Side-chain edits to a minibinder against a Beggiatoa LprI-like protein

The target was a lysozyme inhibitor LprI-like N-terminal domain-containing protein from Beggiatoa, represented by this sequence: MHLRTLFLYSLPFLFYTVTAVSAEGTPKVDCNDPQSTYEINYCAEKAYQSADAALNRAYKNLMNSGLSAEEQALLKTAQRTWIKFRDEHCEYAVYGARGGTGFSGFLNACLQDMTEERIRSLEKSYLE

The starting design was a 64-residue minibinder: MSKDYIIDRFLKNFPPEKQKQMYKVLKEVEEKGEFTEEDLRRASEILGDPDLAYSILKRYLKNR

Co-folded model of the target and the binder:
């Protein structure tokens, strides 16, 4: 009968601590091959986040394009109003998916589509 | 492709084979003007989620 056997049994508490705190065990999602509705929703969110970042860059490029202070104020107000419209429209447009497993995916799909269209609108030349 | 940009954007997150299979179901459901338990079963197998399949089929017919 070995004293070391009893010592090894007492280590399960330490083993629980290590496994419980690690976020590193979360699988990386491959958006080329999502495996579940969770991964589908995750990929939809990432796609929207990418489009939103591109919108922010397009907006900053316009603000830095030599606009007057009055032109900047008008663009800022227009963009704030449009962001509110986008968010409210998409909540309405996907309302029927509320409470379902795909709700986040539908919402982010709507947000991405509207955001990509807005980028094109902002980059459209009004001077010929 | 479908008549619903939100469904189209959402389905882009699936592998291409599942996209193709799902659009076949959506076309058939549109032509019938309704979906049956068999249509729901087919969509559920394609998407791997019966709740998601119901949401897509219900939305697609509502917005036609």

Structures and outcomes alike were computed rather than measured, with each effect on binding judged from a predicted interface.

The site combined helical surfaces with the loop around target Thr101. On the binder's first helix, Ile6 met target Val94 and Cys110, while Phe10 lay against target Ile40, Gly105 and Phe106. Binder Asp49 and Asp51 hydrogen-bonded to target threonines.

1. The first candidate combined Asn13Phe and Arg59Met. Binder Asn13, in helix 1, had touched target Ile40 and Ala44, and Arg59, in helix 4, had hydrogen-bonded to the backbone of target Ala93. The pair seemed to help predicted binding and was carried forward. Phe13 additionally reached target Pro34 and Cys43, while Met59 lay against target Gly96, Ala97 and Phe106. Either edit may have helped by burying more nonpolar surface.

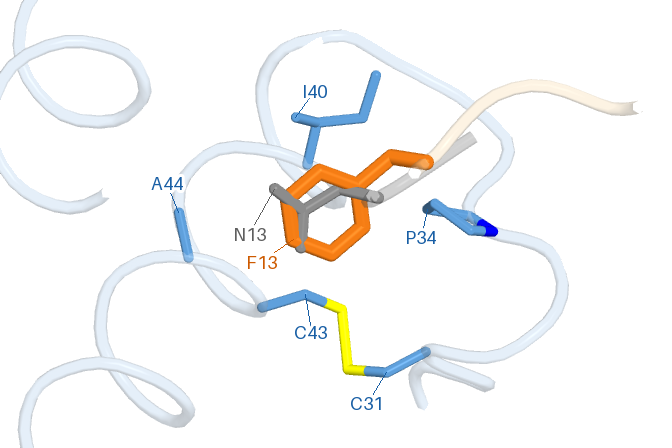
Asn13Phe, with the old side chain gray, the new one orange, and target Cys31, Pro34, Ile40, Cys43 and Ala44 blue. In every panel, a dashed line is a polar contact in that particular model; a bond that most other predictions lack is treated as absent in the text.

2. Phe13Asn removed the ring from target Pro34, Ile40, Cys43 and Ala44, while Lys58Glu changed a helix 4 residue that grazed target Gly96. This amounted to a large loss for predicted binding, and both were dropped. The binder could not be placed reliably, so no contacts could explain the result.

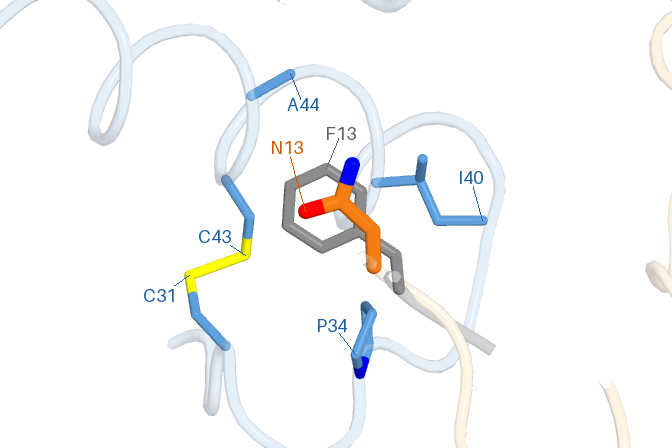
Phe13Asn beside target Pro34, Ile40, Cys43 and Ala44.

3. Arg9Met, Lys58Pro and Met59Phe came together. Binder Arg9, in helix 1, had formed salt bridges with target Asp113 and Glu116, while Lys58 and Met59 bordered target Gly96. When modeled, the complex was greatly destabilized, and the candidate was discarded. Met9 lost the salt bridges and Pro58 made no stable contact, although Phe59 touched target Val94, Gly96 and Phe106. Proline may also have distorted helix 4.

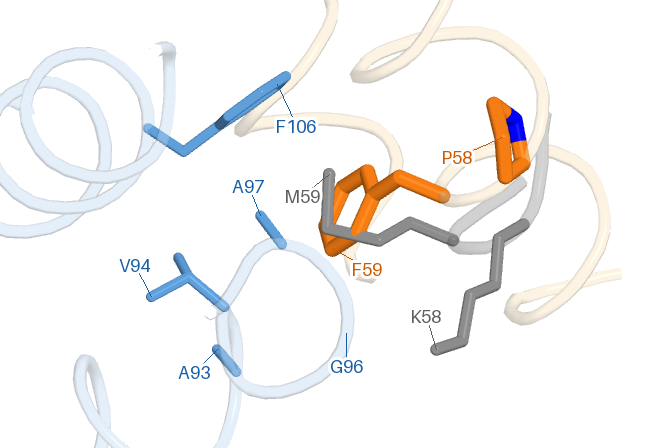
Met59Phe and Lys58Pro near target Val94, Gly96, Ala97 and Phe106.

4. Tyr5Pro and Arg9Thr replaced helix 1 residues that both rested on target Asp113. They appeared to help predicted binding and joined the best design so far. Pro5 only brushed target Asp113, Thr9 sat against target Ala109, and binder Leu52 gained contact with target Thr37. The salt bridges were evidently dispensable here. Smaller side chains may have let the binder settle differently, and proline is generally easier to accommodate near the start of a helix.

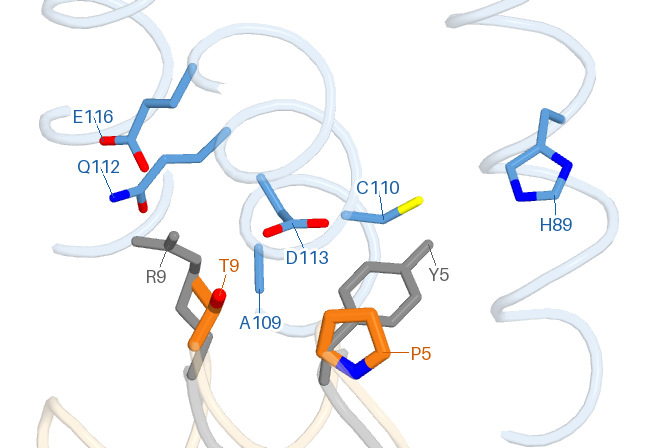
Arg9Thr and Tyr5Pro near target Ala109, Gln112, Asp113 and Glu116.

5. Ile7Leu in helix 1 and Leu40His in helix 3 altered residues without stable target contacts. The result was essentially neutral for predicted binding, and neither was kept. Leu7 reached target Phe106 and His40 remained unengaged, but binder Leu52 and Ser55 lost contacts, perhaps offsetting the addition.

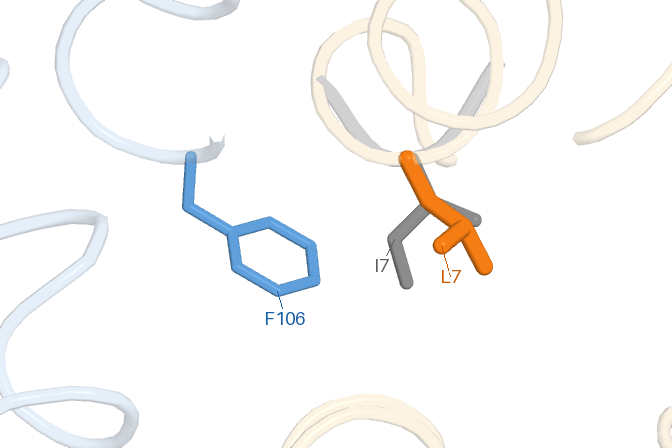
Ile7Leu beside target Phe106.

6. Glu17Lys and Val25Ile changed helix 2 residues outside the interface, while Ser55Gln changed a helix 4 residue touching target Ala97 and Phe106. The modeled complex was stabilized, and all three were retained. Gln55 kept those partners, binder Phe13 reached target Ala47, and binder Lys58 hydrogen-bonded to the backbone of target Gly96, although binder Met59 lost contacts. A shift in seating may explain the gain, but no single edit could be credited.

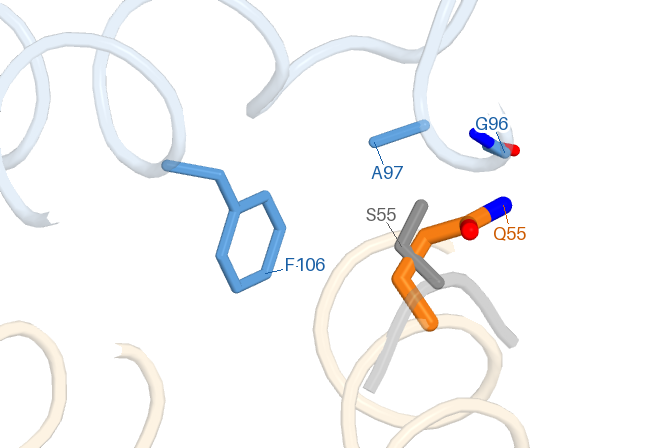
Ser55Gln beside target Gly96, Ala97 and Phe106.

7. Thr36Ser, at a loop position off the interface, accompanied Lys58Glu, which replaced the lysine bonded to target Gly96. The pair seemed to hurt predicted binding severely and was dropped. Neither new residue held a target contact. Glutamate cannot donate a hydrogen bond to a backbone carbonyl, a plausible cause that also fitted the second candidate.

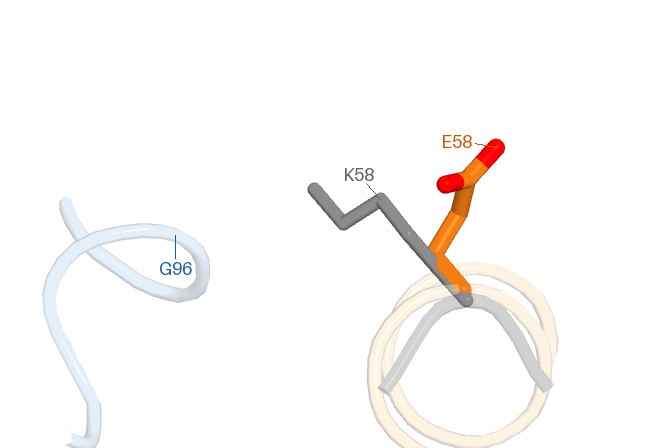
Lys58Glu beside target Gly96.

8. Phe14Leu changed a loop residue resting on target Ile40, and Glu30Asp a helix 2 residue with no regular partner. The prediction was a loss for binding, so neither was adopted. Leu14 still met target Ile40, but binder Thr9 and Gln55 each lost a contact and Lys58 its hydrogen bond. The smaller side chain may have supported the overall pose less well.

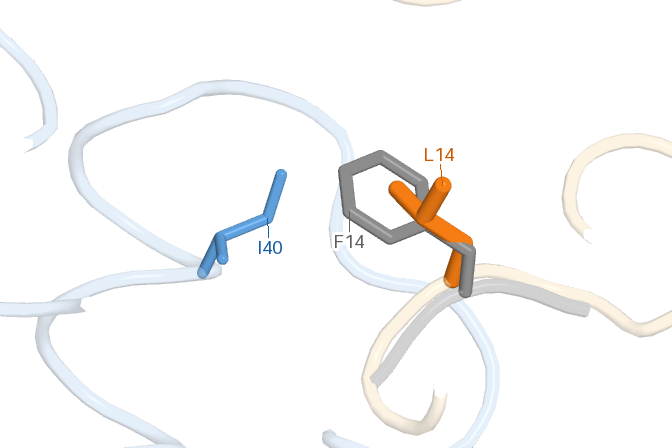
Phe14Leu beside target Ile40.

9. Asp8Asn, at a noncontacting position in helix 1, was paired with Phe14Leu, again replacing the ring on target Ile40. In the model the complex was destabilized, and the pair was set aside. Leu14 preserved that contact, while binder Thr9 again parted from target Gln112. The repetition cast suspicion on the shared edit.

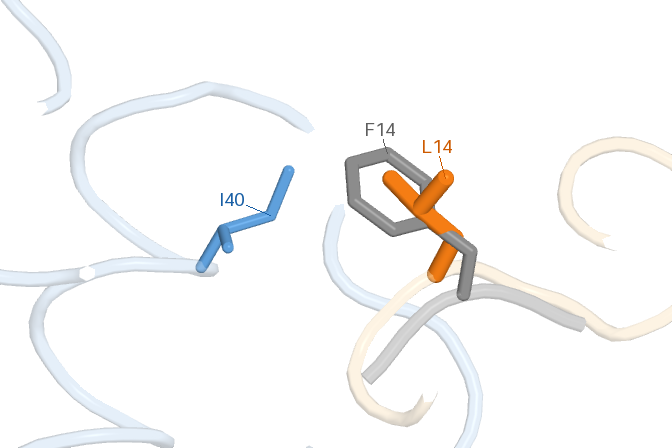
Phe14Leu with target Ile40.

10. Lys32Glu in helix 2 and Phe35Tyr in the following loop altered residues that made no lasting target contact. They appeared to hurt predicted binding and were not kept. Both stayed off the interface, while binder Met59 gained contact with target Phe106. The contacts did not explain the decline.

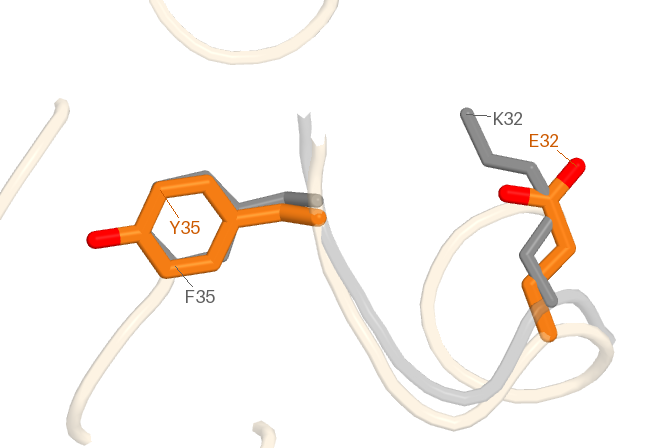
Lys32Glu and Phe35Tyr, with no target residue near enough to draw.

11. Lys24Glu, outside the interface in helix 2, accompanied Phe14Leu at the contact with target Ile40. This registered as a loss for predicted binding, leaving the best design so far unchanged. Leu14 now only grazed target Ile40. Three declines with different companion edits suggested that leucine was a poor substitute for this aromatic ring.

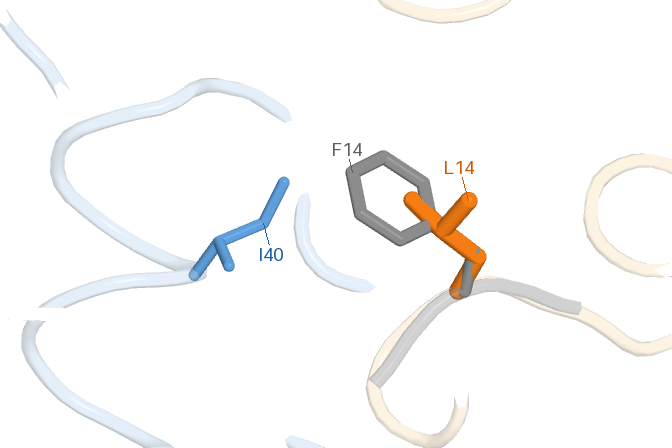
Phe14Leu shown with target Ile40.

12. Phe13Gln replaced the ring on target Cys43, Ala44 and Ala47, and Leu52Met a helix 4 residue on target Thr37 and Phe106. The modeled complex was about as stable as before, and neither edit was retained. Gln13 touched only target Pro34, whereas Met52 added target Ile40 and Gly102. Broader packing there may have compensated for the missing ring.

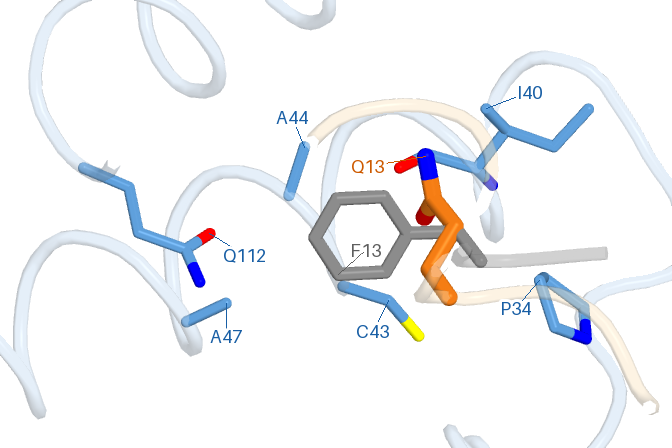
Phe13Gln near target Pro34, Cys43, Ala44 and Ala47.

13. Thr9Ala, Phe10Val and Phe13Met altered the face of helix 1. The old residues had touched target Ala109 and Gln112, target Ile40, Gly105 and Phe106, and target Cys43, Ala44 and Ala47, respectively. The combination seemed to hurt predicted binding greatly and was discarded. No reliable bound arrangement emerged. Shrinking all three probably removed too much packing surface.

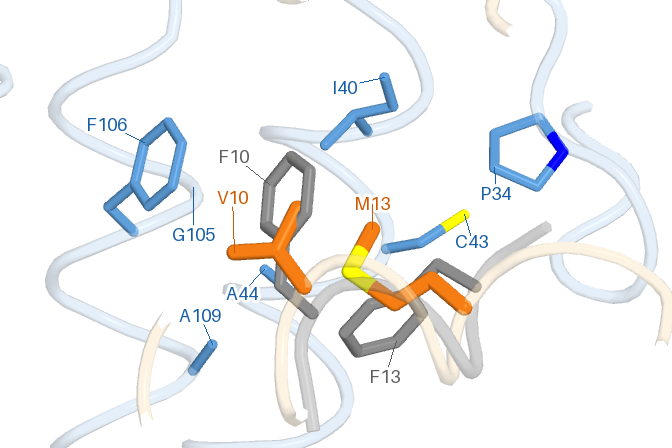
Phe13Met and Phe10Val near target Ile40, Cys43, Ala44, Gly105 and Phe106.

14. Ile6Leu changed the residue on target Val94 and Cys110, and Asp51Lys a helix 4 residue hydrogen-bonded to the backbone and side chain of target Thr101. The outcome was a large loss for predicted binding, and both were dropped. Leu6 kept its partners and added target Phe106, but Lys51 disengaged. The likelier cause was that lysine could not replace aspartate as a hydrogen-bond acceptor.

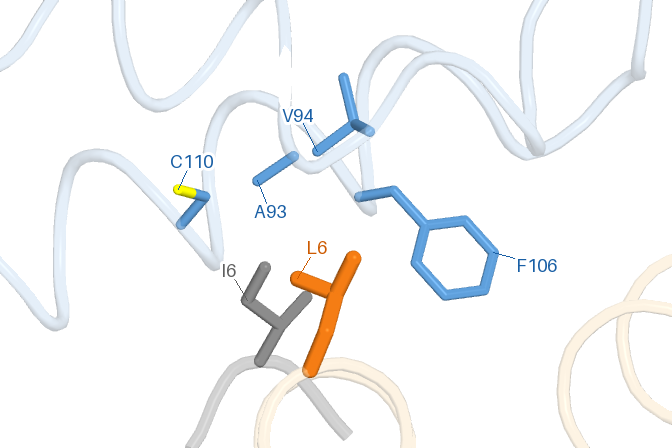
Ile6Leu beside target Ala93, Val94, Phe106 and Cys110.

15. Asp49Ile and Asp51Asn replaced both carboxylates bonded to target Thr101; binder Asp49, in a loop, had also bonded to target Thr37. When modeled, the complex was strongly destabilized, and the pair was rejected. Ile49 lay against target Gln35 and Ser36, while Asn51 merely brushed the threonines. Loss of the hydrogen-bond network probably explained the result.

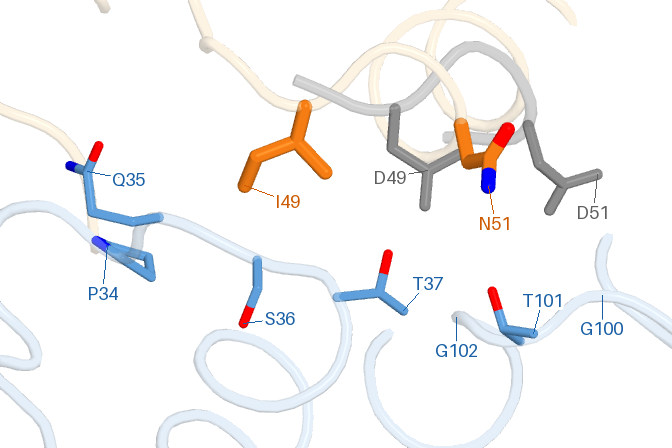
Asp49Ile and Asp51Asn near target Gln35, Ser36, Thr37 and Thr101.

16. Phe10Tyr added a hydroxyl to the ring on target Ile40, Gly105 and Phe106, while Leu52Met changed the residue on target Thr37 and Phe106. They appeared to hurt predicted binding severely and were not kept. Tyr10 added target Ala109, Met52 touched target Gly102 and Phe106, and binder Lys58 lost its hydrogen bond. Since Leu52Met had featured in a neutral candidate, burial of the hydroxyl was the likelier cause, though it was never tested alone.

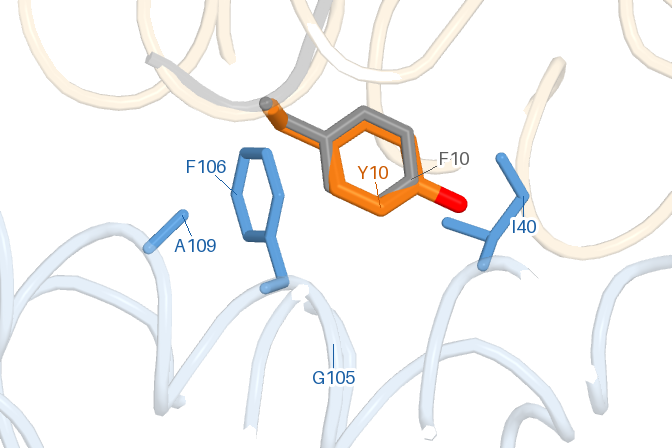
Phe10Tyr beside target Ile40, Gly105, Phe106 and Ala109.

The best design overall was the sixth candidate: MSKDPIIDTFLKFFPPKKQKQMYKILKEVEEKGEFTEEDLRRASEILGDPDLAYQILKMYLKNR

It carried Tyr5Pro, Arg9Thr, Asn13Phe, Glu17Lys, Val25Ile, Ser55Gln and Arg59Met. Its interface was modeled with confidence, and its predicted binding was far better than that of the starting design.

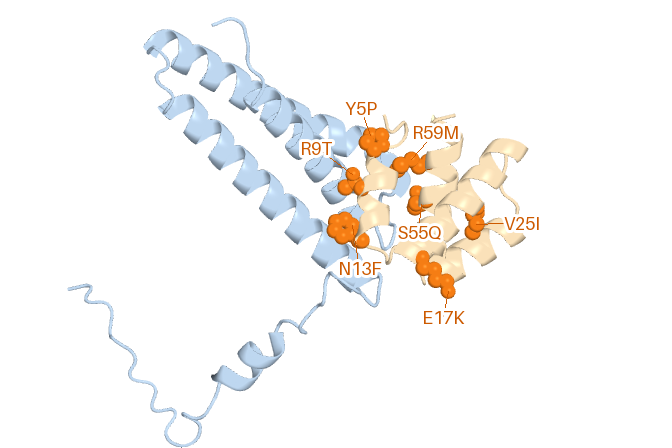
The final complex, with the target pale blue, the binder pale orange, and side chains that differ from the start as orange spheres.

Against this target, the predictions favored a nonpolar binder face: Ile6 on target Val94 and Cys110, Phe10 on target Ile40, Gly105 and Phe106, and Phe14 on target Ile40. Binder Phe13 suited the small residues around target Ala44, although glutamine was tolerated alongside Leu52Met. Threonine sufficed at binder position 9, without salt bridges, and binder Leu52, Gln55 and Ile56 gathered around target Phe106.

The favored polar anchors were binder Asp49 and Asp51, accepting hydrogen bonds from the target threonines, and binder Lys58, donating one to the backbone of target Gly96. Although every edit was tested in combination, the predictions argued against replacing those aspartates, placing glutamate or proline at binder position 58, exchanging Phe14 for leucine, or making Phe10 smaller or more polar.